The target is a DUF433 domain-containing protein from the cyanobacterium Oscillatoria sp. SIO1A7. Its site combines helices and loops, and the binder is a 119-residue nanobody. Every structure and outcome here is a computed prediction, with no assay behind it.

Target sequence: MNLKELKPKLMALTPAEKTEAIQILAQSLAWPGIEKTLGICVGDACIAGTRVPVWGLVDYRRLGTTDEQILKSFPHLTETDLANAWAYASQYPDEIEAAIKRNELITQNLNLKT

Starting nanobody: QVQLVESGGGLVQAGGSLRLSCAASGSILDIFEVGWYRQAPGKQRELVATINTGGYINYADSVKGRFTISRDNAKNTVYLQMNSLKPEDTAVYYCRHTLFTRLGYGSYWGQGTQVTVSS

Numbering runs sequentially along each chain, without an antibody scheme. Initially, the nanobody's CDR1 and CDR2 loops gather around target Ser73, its framework covers target Leu63, and CDR3 reaches from target Arg51 to Leu110. Each mutant is built on the best design so far, the baseline.

Is predicted binding tighter or looser after changing Gly104 to Arg and Gly106 to Ile?

Result: Much tighter, and this becomes the baseline. Both CDR3 glycines hardly met the target. Arg104 now rests against target Val42 and Ile106, while the binder's own Ile106 only grazes the surface. Added packing or a stiffer loop may help, but neither change can claim the credit alone.

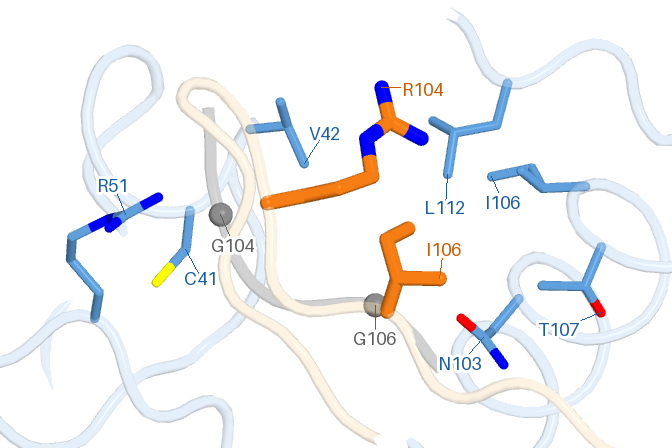
Gly104 to Arg and Gly106 to Ile near target Val42, Asn103 and Ile106, with old side chains gray, new ones orange and target residues blue. In every panel, a dashed line is a polar contact in that particular model; the text counts only contacts that most of the models share.

Is the mutant with Glu33 to Ser and Asn52 to Arg predicted to be the better binder?

Result: No, far worse, with no reliable bound structure. Glu33 in CDR1 hydrogen-bonded to target Tyr60 and Ser73, and Asn52 in CDR2 to that serine's backbone. Serine may be too short for this network, or arginine too bulky.

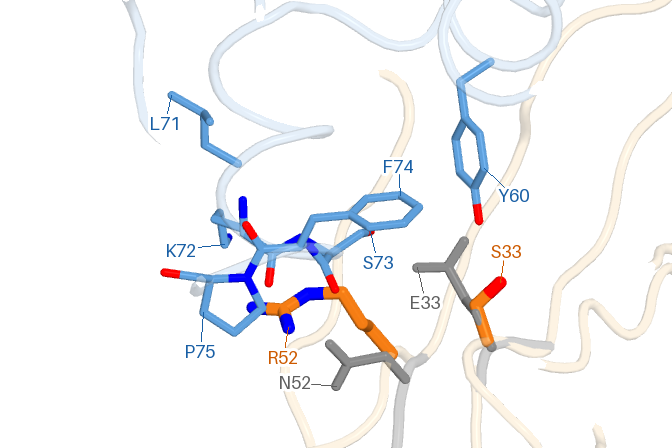
Glu33 to Ser and Asn52 to Arg, overlaid on the earlier pose near target Tyr60 and Ser73.

Does changing Phe100 to Glu and Ile106 to Trp enhance binding?

Result: No, it reduces predicted binding. Phe100 lay against target Arg51 and Val52, but glutamate keeps only the arginine contact, and Trp106 adds little. An opposite charge may be a poor substitute for hydrophobic packing.

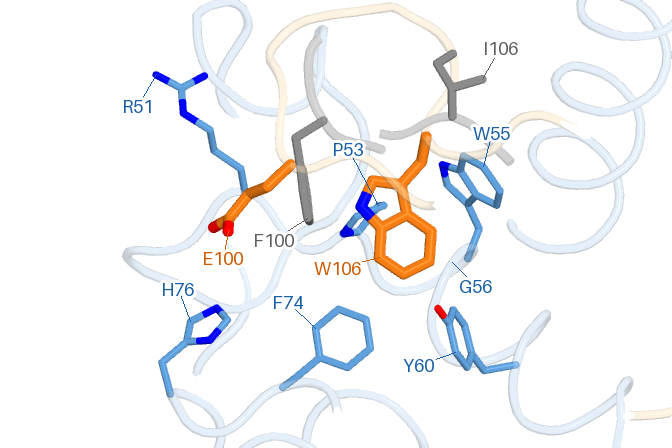
Phe100 to Glu and Ile106 to Trp near target Arg51 and Trp55.

Imagine the baseline with Asn52 to Tyr and Arg104 to Met. How would its affinity compare?

Result: Predicted affinity is much lower, and the binder cannot be placed with confidence. The changes disturb residues that bonded to the target's Ser73 backbone and leaned on its Val42 and Ile106. Tyrosine might crowd the first spot.

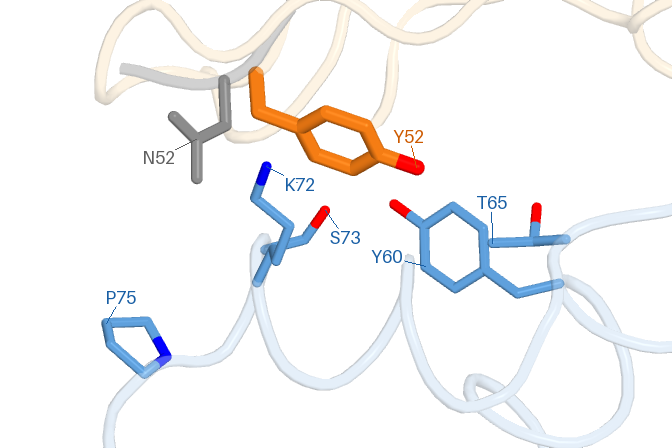
Asn52 to Tyr near target Lys72 and Ser73.

Is binding preserved with Thr101 to Tyr and Arg102 to Trp?

Result: Yes, essentially preserved in the prediction, so the baseline stays. Both CDR3 positions lose backbone hydrogen bonds to target Arg51. New bonds elsewhere, to target Lys72 and Asp59, may compensate.

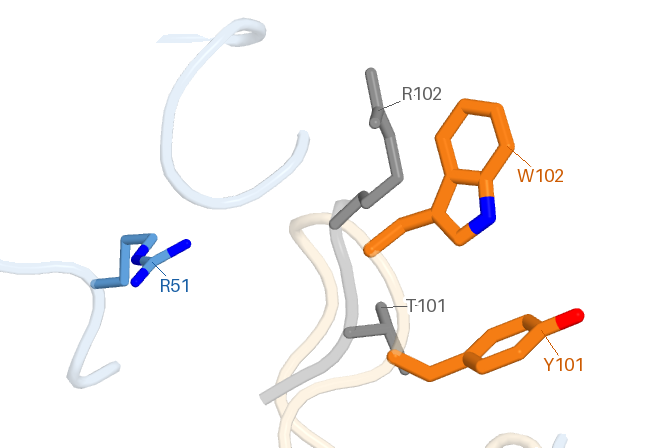
Thr101 to Tyr and Arg102 to Trp beside target Arg51.

Can you tell whether Phe32 to Leu with Tyr105 to Lys binds more tightly or more loosely?

Result: Far more loosely by prediction, with no dependable pose. Phe32 sat against target Ser73 and Phe74, while Tyr105 covered target Pro53, Trp55 and Gly56. Both rings are gone, and lysine's charge probably suits that largely nonpolar patch poorly.

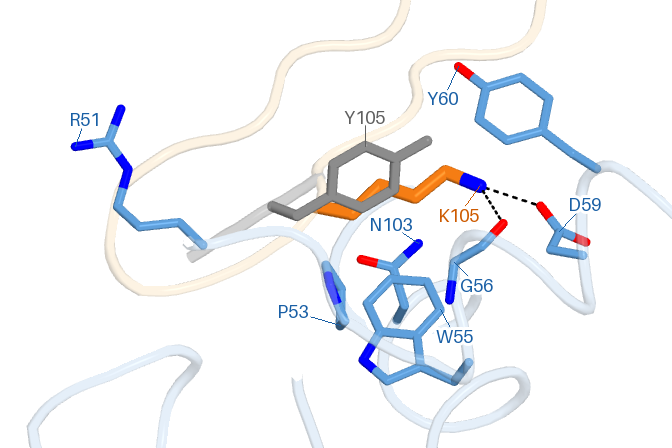
Tyr105 to Lys near target Pro53, Trp55 and Gly56.

Tighter or looser after Arg102 to Asp and Arg104 to Thr?

Result: Looser, as modelled. Asp102 gains a salt bridge to target Arg51, but Thr104 largely gives up the packing on target Val42 and Ile106. With contacts to target Tyr60 and Leu63 also thinning, the new charge pair apparently cannot cover the losses.

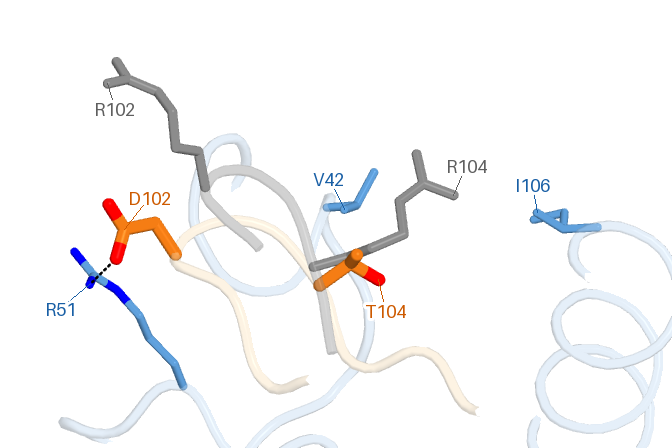
Arg102 to Asp and Arg104 to Thr near target Val42, Arg51 and Ile106.

Do Arg96 to Lys and Arg104 to Ser make a better binder?

Result: No, it is predicted to be far worse. Arg96, at the base of CDR3, formed a salt bridge with target Asp59 and pressed against target Tyr60 and Leu63. Lysine keeps the charge but scarcely reaches them, suggesting that arginine's length and flat tip matter. Ser104 also sheds packing, so the blame is uncertain.

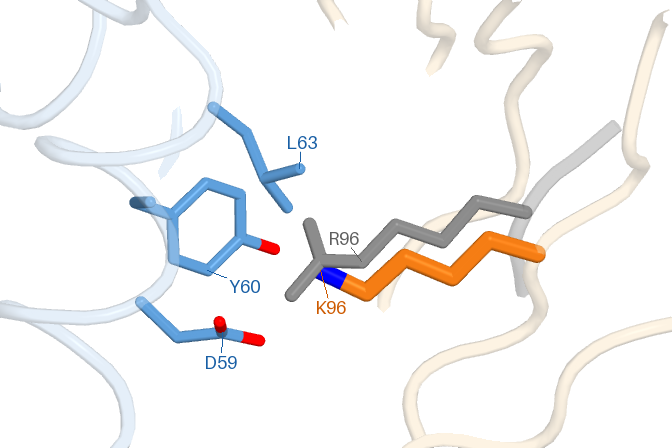
Arg96 to Lys near target Asp59, Tyr60 and Leu63.

Do Ile57 to Leu and Tyr105 to Phe enhance binding?

Result: Yes, predicted binding improves, and both join the baseline. Phe105 keeps target Pro53, Trp55 and Gly56 and adds target Phe74, plausibly fitting better without the hydroxyl. Leu57 in CDR2 loses a backbone hydrogen bond to target Lys72.

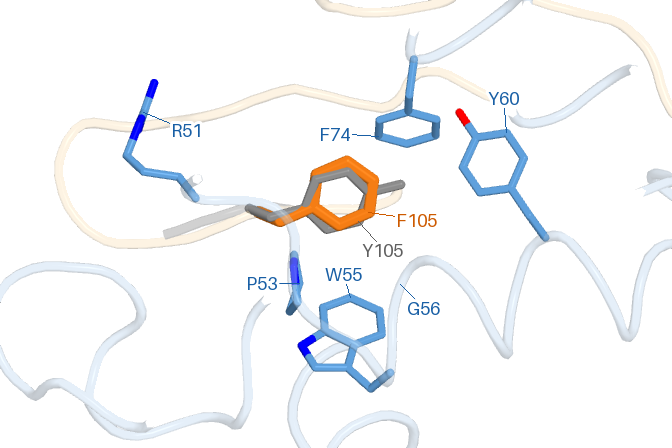
Tyr105 to Phe among target Pro53, Trp55, Gly56 and Phe74.

Picture a version differing only by Ser107 to Ala and Tyr108 to Ile. Where does its affinity land?

Result: Predicted affinity is higher, and both changes carry forward. Ala107 retains the backbone bond to target Asn103, which needs no hydroxyl. Ile108 keeps target Thr107 but leaves target Leu110, while binder Phe100 picks up target Phe74. These contacts do not clearly explain the gain.

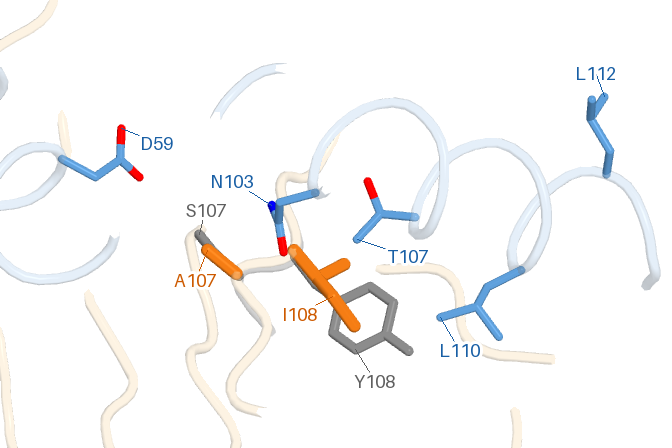
Ser107 to Ala and Tyr108 to Ile near target Asn103, Thr107 and Leu110.

Is binding preserved with Tyr56 to Asn and Phe100 to Trp?

Result: Yes, computed binding is about the same, and the baseline stands. Asn56 keeps target Lys72 but loses target Pro75. Trp100 trades contact with target Phe74 for a hydrogen bond to the target's Arg51 backbone, perhaps an even exchange.

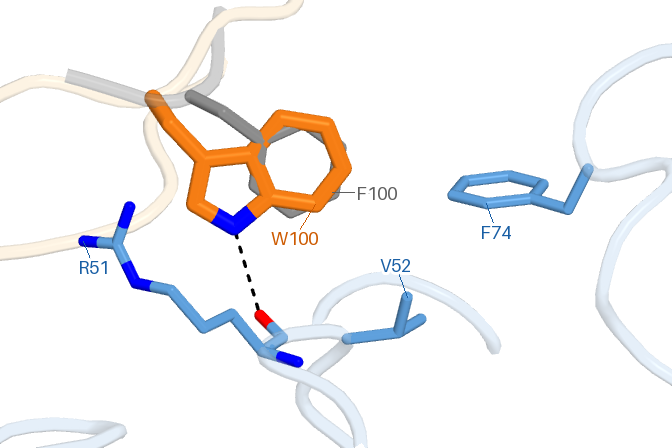
Phe100 to Trp near target Arg51, Val52 and Phe74.

Would you say Phe32 to Tyr with Phe105 to Leu binds more tightly or more loosely?

Result: Much more loosely, in the prediction. Tyr32 adds a hydrogen bond to the target's Ser73 backbone, but Leu105 holds only target Pro53, losing Trp55, Gly56 and Phe74. Leucine seems unable to span the patch as a ring does.

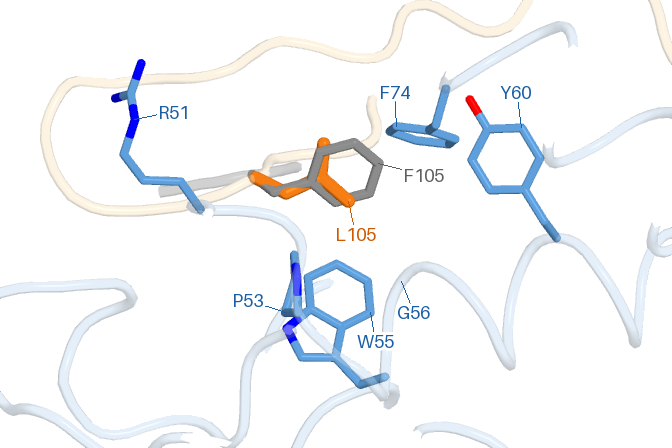
Phe105 to Leu near target Pro53, Trp55 and Phe74.

Tighter or looser after Thr101 to Asn and Phe105 to Leu?

Result: Predicted binding is far looser. Asn101 drops the backbone bond to target Arg51, and Leu105 misses target Gly56 and Phe74. In both Leu105 mutants, binder Arg96 and Thr98 stop packing against target Tyr60, casting suspicion on the shared change.

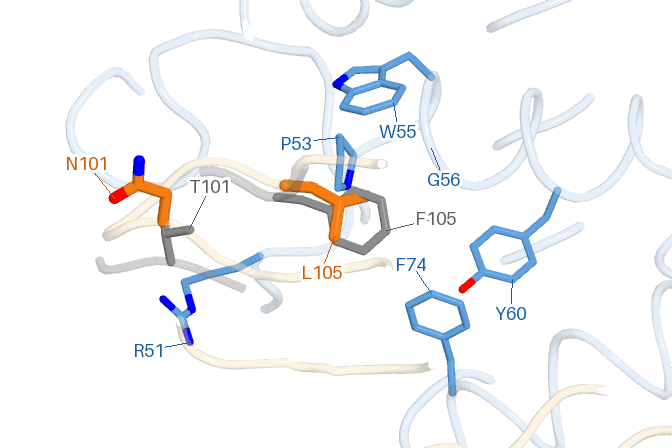
Thr101 to Asn and Phe105 to Leu near target Arg51, Pro53 and Tyr60.

Is the mutant with Asn52 to Ala and Ala107 to Val predicted to bind better?

Result: No, comparably, and neither change is kept. Ala52 exchanges hydrogen bonds to the target's Lys72 and Ser73 backbone for simple contact with that serine, while Val107 reaches target Trp55. Those bonds seem dispensable, or else the new packing offsets them.

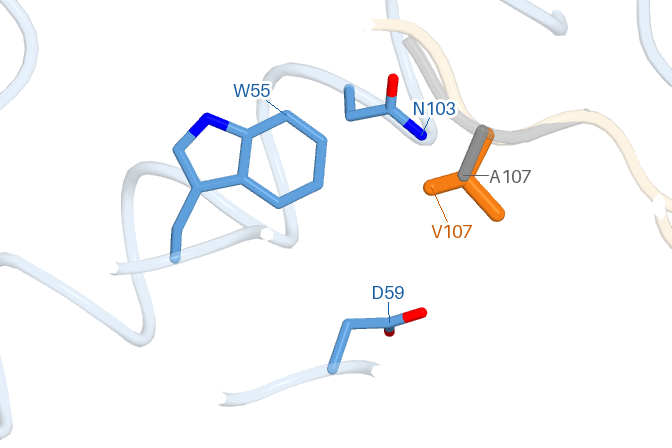
Ala107 to Val near target Trp55, Asp59 and Asn103.

Do Glu33 to Lys and Thr101 to Glu enhance binding?

Result: No, predicted binding falls sharply, and no convincing complex emerges. Lysine cannot accept the hydrogen bonds that target Tyr60 and Ser73 offered Glu33. That is a plausible cause, though Glu101 could also unsettle the loop beside target Arg51.

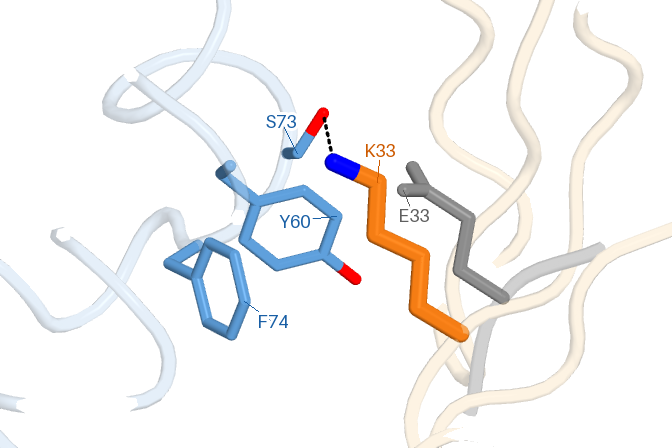
Glu33 to Lys near target Tyr60 and Ser73.

Suppose the only changes are Leu57 to Thr and Arg104 to Gly. How does affinity compare?

Result: Expected affinity is roughly unchanged, so the baseline remains. Thr57 regains the backbone bond to target Lys72, while Gly104 surrenders packing on target Val42 and Ile106. Either these effects cancel or Arg104 matters less than its contacts suggest.

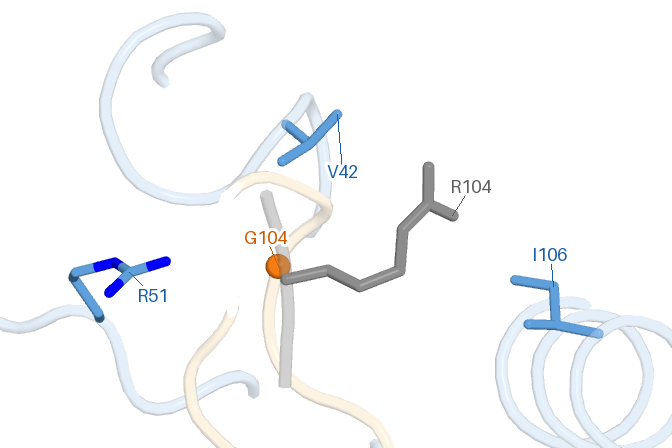
Arg104 to Gly near target Val42, Arg51 and Ile106.

Is binding preserved with Arg96 to Leu and Phe105 to Gln?

Result: No, it is predicted to drop greatly, leaving no trustworthy pose. Leucine cannot form the salt bridge to target Asp59, and polar glutamine replaces the ring over target Pro53 and Trp55. Either loss could be responsible.

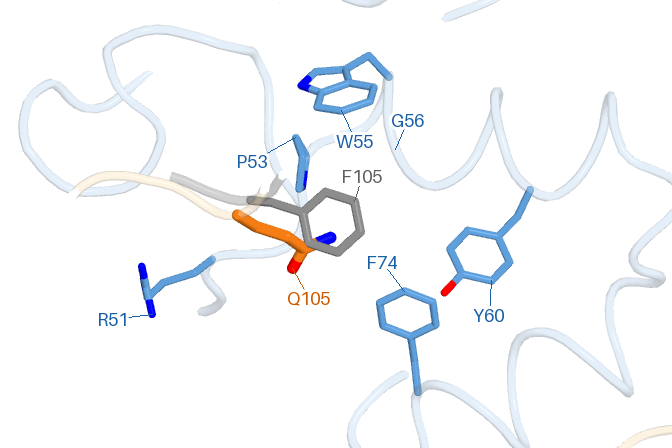
Phe105 to Gln, overlaid on the earlier pose near target Pro53, Trp55 and Phe74.

The best design combines Ile57 to Leu, Gly104 to Arg, Tyr105 to Phe, Gly106 to Ile, Ser107 to Ala and Tyr108 to Ile. It is predicted to bind far better than the start, with a confidently modelled interface.

Final sequence: QVQLVESGGGLVQAGGSLRLSCAASGSILDIFEVGWYRQAPGKQRELVATINTGGYLNYADSVKGRFTISRDNAKNTVYLQMNSLKPEDTAVYYCRHTLFTRLRFIAIWGQGTQVTVSS

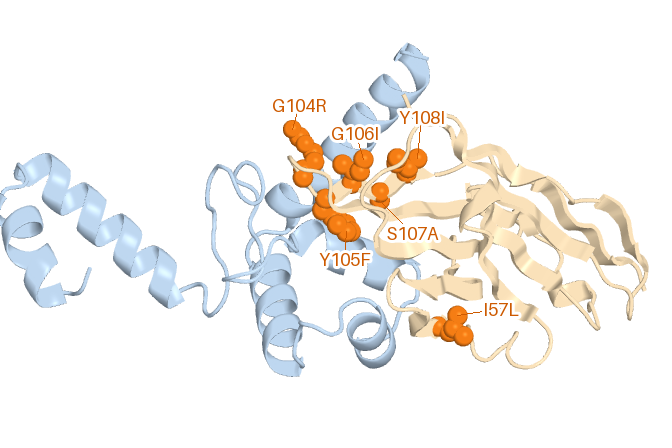
The final complex, with the target pale blue, the binder pale orange and changed side chains as orange spheres.

So what does this target want? Because changes come in pairs, individual preferences are inferences. The predictions favor an aromatic ring at binder position 105, phenylalanine in the best design, over target Pro53, Trp55, Gly56 and Phe74. They also favor keeping Arg96 opposite target Asp59, Glu33 bonded to target Tyr60 and Ser73, and an aromatic residue at 100 against target Arg51 and Val52. Along CDR3, Arg104 with Ile106 and Ala107 with Ile108 help as pairs, although glycine at 104 is tolerated alongside Thr57.

The predictions disfavor bulky residues at binder position 52, replacing Glu33 or Arg96, and giving up the rings at 100 or 105, even when a mutant offers a complementary charge or an extra hydrogen bond in return.